Researcher: An aspartate on a loop stands out beside a largely nonpolar stretch of strands in this target, a DUF6841 domain-containing protein from Mycobacteriaceae. A helical minibinder lies across that surface.

Target sequence: MPLDADSVDRWIAEYLGTFAACARGEVDMATLLPYYGVPLIFTSADGVTTVMTDDEAAAVIQSLIDGLRANGYHRTEVLHPEVTMLNSSSAVYRAAMSRRNSQNEEIDCPTVTYIVTDDVAGPRIVLLAAG

Starting binder: GEEERLRREIAENEEALEELAEQITEYMAARGFVLEKFDIRAYAAYALQNFDDEDLLGFFRLLTAYIMTYRKNMLDIAALES

Modeller: All the structures and binding effects here are computed predictions, and experiments might show something different. Binder helix 2 covers target Ile41, Thr43 and Val48, while helix 3 runs from target Thr84 and Leu86 to that aspartate, Asp119.

Researcher: Each trial is compared with the parent sequence, the best design so far. What does binder Leu63 to Ile do to the interaction?

Modeller: It is predicted to loosen it. On helix 3, Leu63 rests against target Ile41, whereas isoleucine only grazes target Ile41 and Ile115. Branching closer to the backbone probably fits this spot less well, so leucine stays.

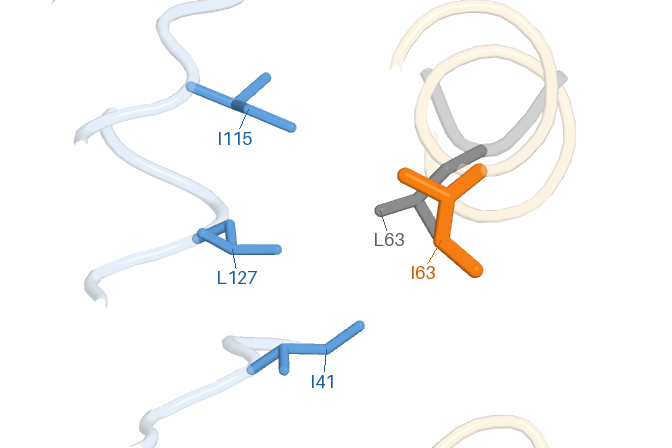
Leu63 to Ile near target Ile41, Ile115 and Leu127, with the old side chain gray, the new one orange and target residues blue. These views use one predicted model apiece and draw its polar contacts as dashes; some don't hold up in repeat predictions, and the text doesn't count them.

Researcher: For Leu75 to Tyr, late in helix 3, which way does binding move?

Modeller: Upward, in the prediction. Leucine hardly reaches target Val120, but tyrosine lies against it and hydrogen-bonds to target Asp119. A longer side chain with a polar tip seems to suit this loop. Tyr75 joins the parent sequence.

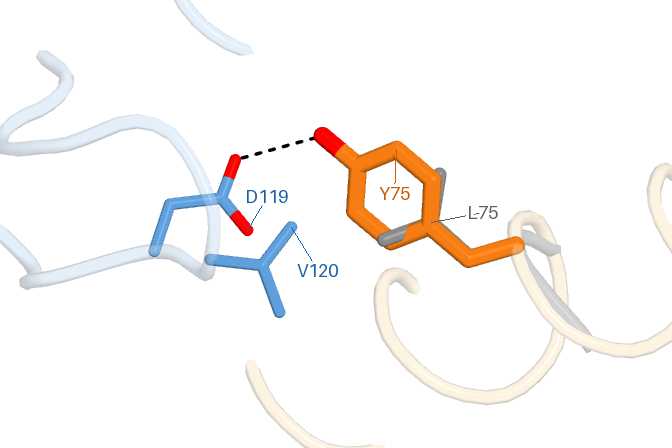
Leu75 to Tyr beside target Asp119 and Val120.

Researcher: Characterise the outcome of Arg71 to Ile, one turn earlier.

Modeller: Severely impaired binding is predicted. Arginine touches target Gly37, hydrogen-bonds to the backbone of target Val38 and forms a salt bridge with target Asp119. Isoleucine can make neither polar interaction, though the variant cannot be placed reliably, so its contacts are unknown.

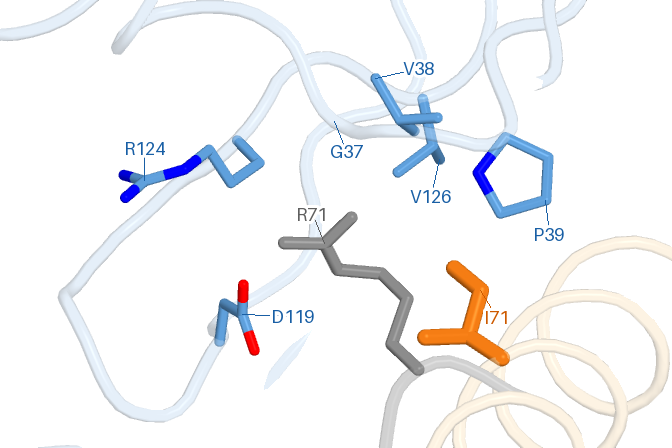
Arg71 to Ile with target Gly37, Val38 and Asp119.

Researcher: Might Arg71 to Ala be expected to bind differently from the parent sequence?

Modeller: Yes, far poorer binding is expected. Alanine merely brushes target Val38 and Pro39, and binder Tyr75 loses target Val120. Both replacements suggest that arginine's reach and polar bonds matter, despite the like charge of target Arg124 nearby.

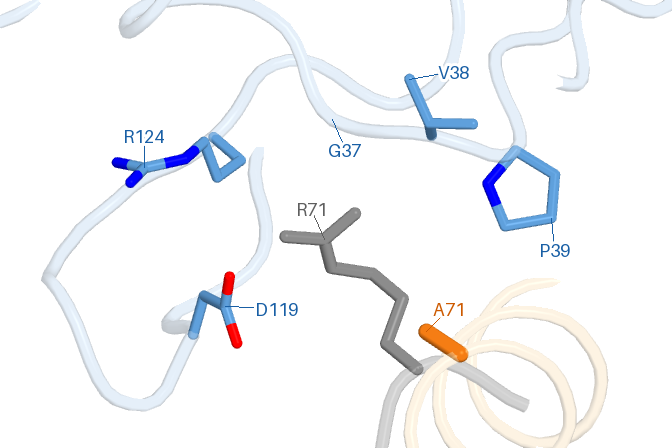
Arg71 to Ala with target Val38, Pro39, Asp119 and Arg124.

Researcher: Tell me whether Leu57 to Phe, early in helix 3, improves affinity.

Modeller: Yes, predicted affinity improves greatly. Leucine contacts only target Thr84 in the parent sequence, while phenylalanine spans target Thr84, Leu86, Val92 and Arg94. The broad ring plausibly covers enough extra surface to outweigh binder Leu48 losing target Thr43. Phe57 is carried forward with Tyr75.

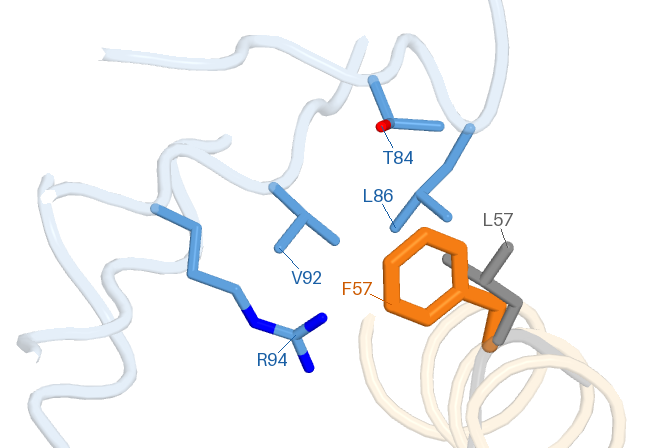
Leu57 to Phe among target Thr84, Leu86, Val92 and Arg94.

Researcher: What does Thr64 to His, midway along that helix, do to the interaction?

Modeller: It loosens the modelled interaction sharply. Threonine sits against target Ser90 and Thr117; histidine keeps the former contact and hydrogen-bonds to the latter. However, binder Met68 loses target Ser89, and binder Arg71 loses target Gly37. The larger ring may unsettle its neighbours by more than the new bond repays.

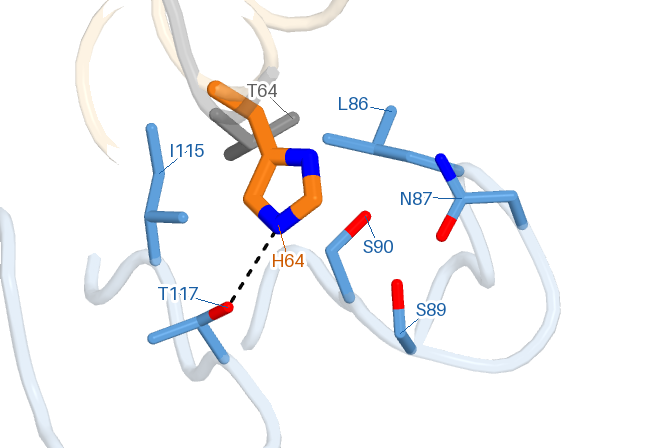
Thr64 to His near target Ser89, Ser90 and Thr117.

Researcher: For Arg61 to Ile, also on helix 3, what is the direction of any change?

Modeller: Steeply downward for predicted binding. Either residue touches target Leu86, but the salt bridge from binder Asp53 to target Arg94 disappears, and binder Phe57 loses target Val92. Contacts on helix 2 also rearrange, so the cost may be indirect.

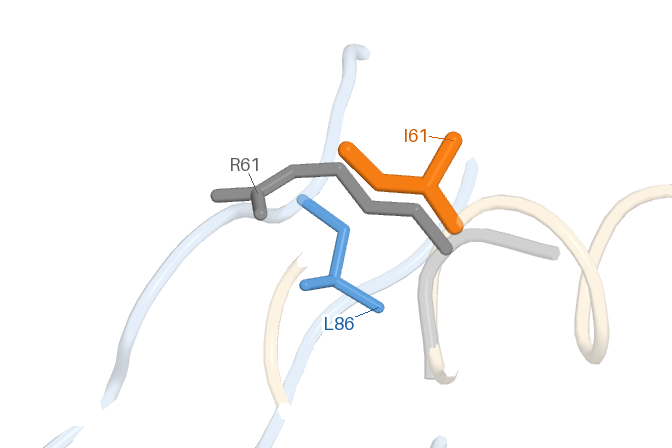
Arg61 to Ile beside target Leu86.

Researcher: How would you characterise Glu26 to Asp, on helix 1?

Modeller: Essentially unchanged binding is predicted. Neither residue makes lasting contact with the target, and the edit shortens the side chain while preserving its charge. Glu26 stays.

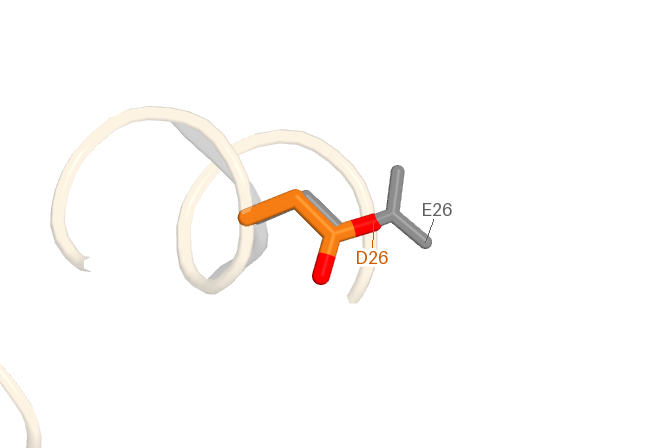
Glu26 to Asp, with no target residue close enough to draw.

Researcher: Might Leu48 to Ile, on binder helix 2, bind better or more poorly?

Modeller: Much poorer binding is expected. Leucine meets target Ala129, and isoleucine adds target Leu127, yet binder Phe57 loses target Arg94. The altered branching may change how the helices sit, despite the extra local contact.

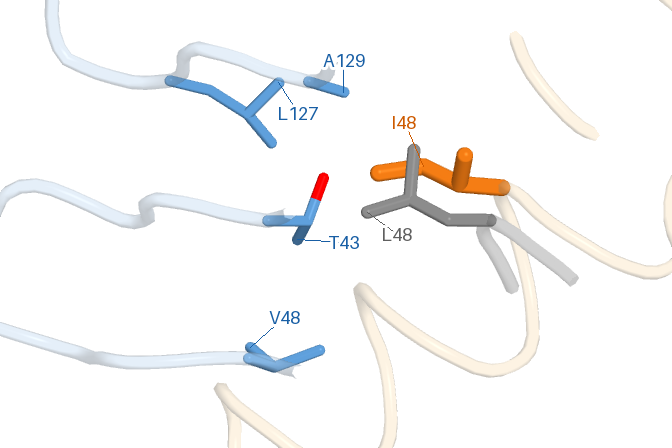
Leu48 to Ile near target Leu127 and Ala129.

Researcher: Does Tyr75 to Arg improve affinity?

Modeller: No, computed affinity is about steady. Arginine replaces the hydrogen bond to target Asp119 with a salt bridge and still leans on target Val120. Either long, polar-tipped side chain appears to serve. The parent sequence keeps tyrosine.

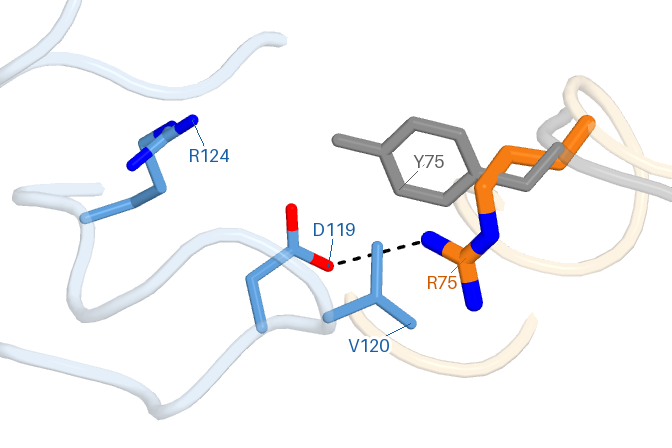
Tyr75 to Arg with target Asp119, Val120 and Arg124.

Researcher: Say what Phe57 to Ile does to the interaction.

Modeller: It is predicted to loosen it greatly. Isoleucine retains target Leu86 but gives up target Thr84, Val92 and Arg94, and binder Asp53 loses its salt bridge. Like leucine, it seems too small to cover this patch.

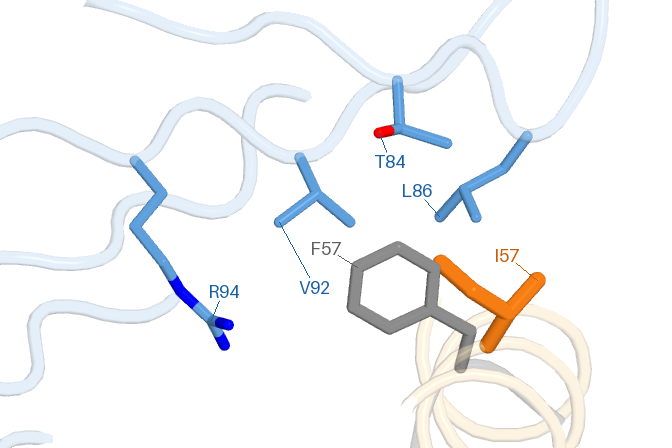
Phe57 to Ile among target Thr84, Leu86, Val92 and Arg94.

Researcher: Which way does binding go with Tyr70 to Val, on helix 3?

Modeller: No clear change is predicted. Tyrosine contacts target Pro39 and Met52, and valine keeps only the proline. Binder Thr64 gains target Ile115 and binder Ile67 gains target Ile41, perhaps offsetting several lost loop contacts. Tyr70 remains.

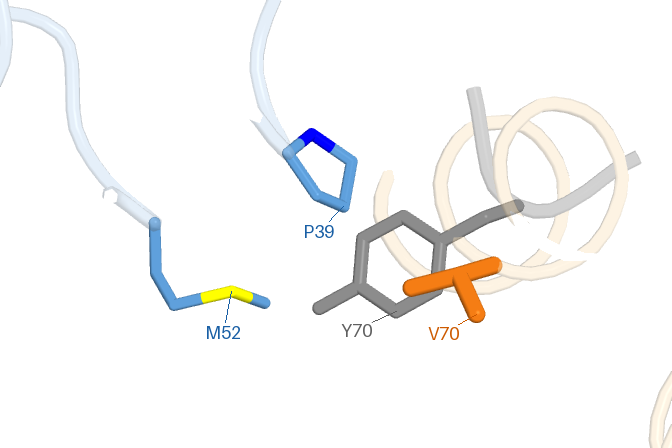
Tyr70 to Val beside target Pro39 and Met52.

Researcher: Characterise the outcome of Phe60 to Leu, on the same helix.

Modeller: Strongly impaired binding, as modelled. Phenylalanine lies across target Leu86, Val92 and Ile115, and leucine misses the valine. Binder Phe57 also loses target Val92 and Arg94, and binder Asp53 loses its salt bridge. The ring may both fill this hydrophobic patch and support its neighbours.

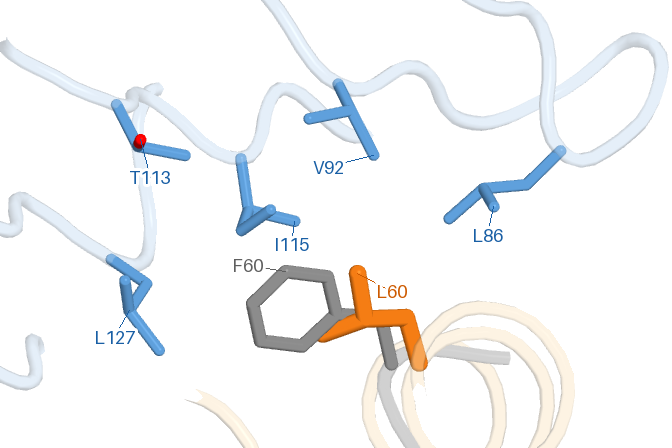
Phe60 to Leu near target Leu86, Val92 and Ile115.

Researcher: Might Arg61 to Leu be expected to change binding?

Modeller: Yes, it is expected to bind far more poorly. Leucine preserves the contact with target Leu86, but binder Asp53 loses target Arg94, and binder Phe57 loses target Val92 and Arg94. Arginine may help keep that region seated in a way neither nonpolar replacement does, though the contacts don't show how.

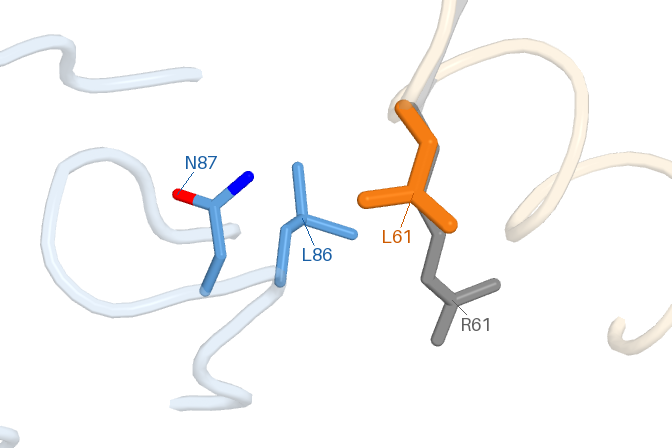
Arg61 to Leu beside target Leu86 and Asn87.

Researcher: Tell me whether Leu63 to Asp improves affinity.

Modeller: No, predicted affinity drops steeply. Aspartate gives up target Ile41 and finds no stable partner. The binder shifts, with its Arg41 leaving target Val48 and its Ala44 leaving target Ile41. A charge is probably costly on this nonpolar surface, and the isoleucine variant suggests that shape matters too.

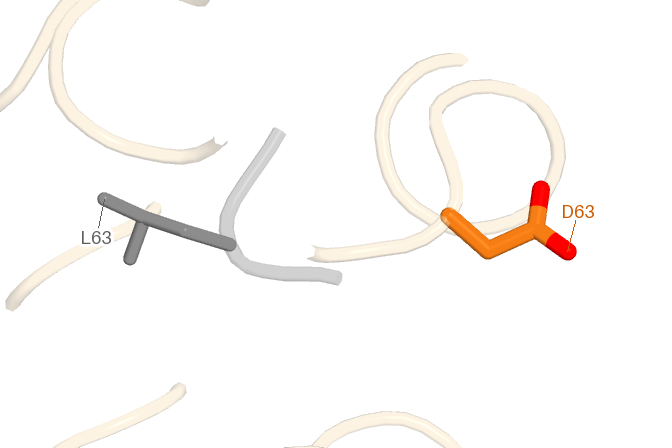
Leu63 to Asp, with the old binder laid onto the new pose.

Researcher: What does binder Leu48 to Val do to the interaction?

Modeller: It loosens it greatly in the prediction. Leucine's packing against target Ala129 gives way to glancing contact with target Thr43 and Ala129, and binder Phe57 again loses target Arg94. Valine and isoleucine both branch next to the backbone, which may suit this helical position poorly.

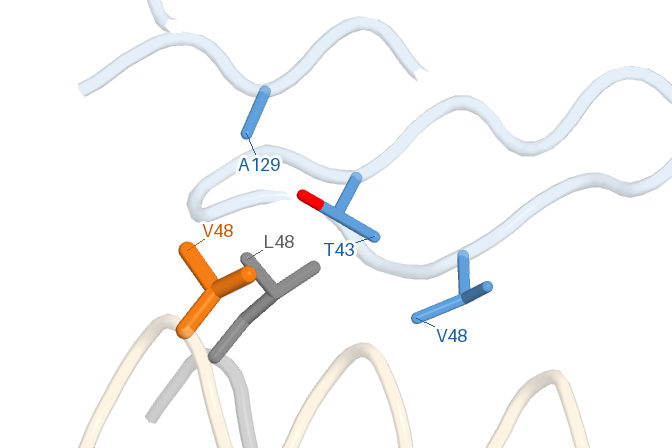
Binder Leu48 to Val near target Thr43, Val48 and Ala129.

Researcher: For Phe60 to Asn, indicate the direction of any change.

Modeller: Sharply downward for computed binding. Asparagine still reaches target Leu86 and Ile115 but misses target Val92, and binder Asp53 and Phe57 suffer the same losses as with leucine here. Since polar and nonpolar replacements both fall short, the missing ring is the likely cause.

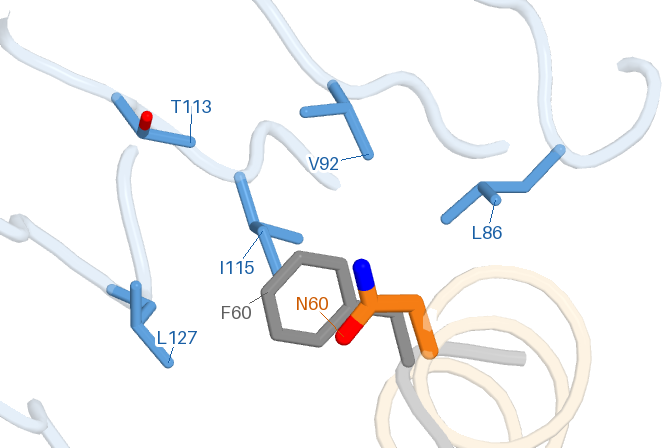
Phe60 to Asn near target Leu86, Val92 and Ile115.

Researcher: And how would you characterise Leu56 to Phe, early in helix 3?

Modeller: Heavily impaired binding is predicted. Leucine only skims target Arg94, while phenylalanine presses against target Val92 and Arg94. But binder Phe57 loses that arginine, and binder Leu63 loses target Ile41. The new ring may compete for surface its neighbour already covers.

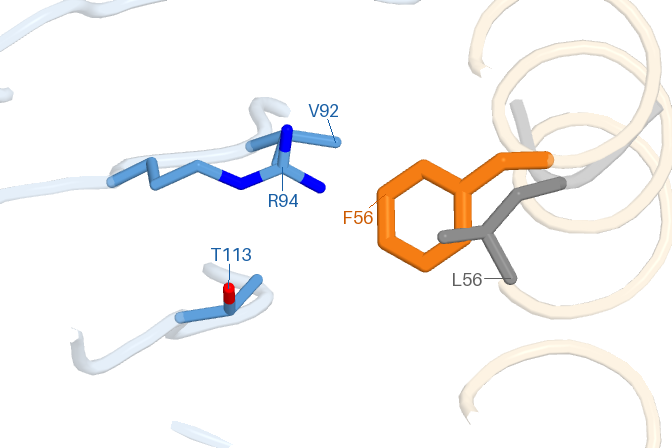
Leu56 to Phe near target Val92, Arg94 and Thr113.

Researcher: Which variant ranks best overall?

Modeller: The one combining Leu57 to Phe and Leu75 to Tyr. It is predicted to bind far better than the start, and its interface is modelled with confidence.

Final binder: GEEERLRREIAENEEALEELAEQITEYMAARGFVLEKFDIRAYAAYALQNFDDEDLFGFFRLLTAYIMTYRKNMYDIAALES

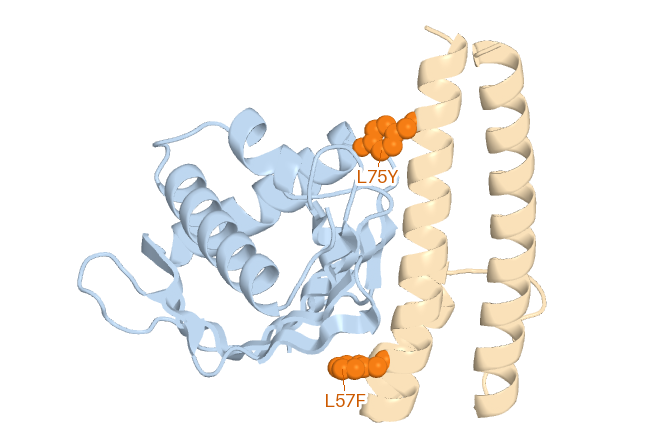
The final complex, with the target pale blue, the binder pale orange and binder Phe57 and Tyr75 as orange spheres.

Researcher: What does this target want from a binder?

Modeller: Over the strands, the predictions favor aromatic rings at binder positions 57 and 60, covering the patch around target Leu86 and Val92. They favor leucine at binder position 48 against target Ala129, leucine at 63 against target Ile41, compact threonine at 64 and arginine at 61. At the target's Asp119 loop, they favor binder Arg71, which also reaches the backbone of target Val38, and a long hydrogen-bond donor, tyrosine or arginine, at binder position 75. Binder positions 26 and 70 tolerate the edits tried.

Within the binder, the predictions argue against shrinking either phenylalanine, making Arg61 or Arg71 nonpolar, branching next to the backbone at 48 or 63, placing an acid at 63, or adding a ring at 56 or 64, where a new local contact comes with losses elsewhere.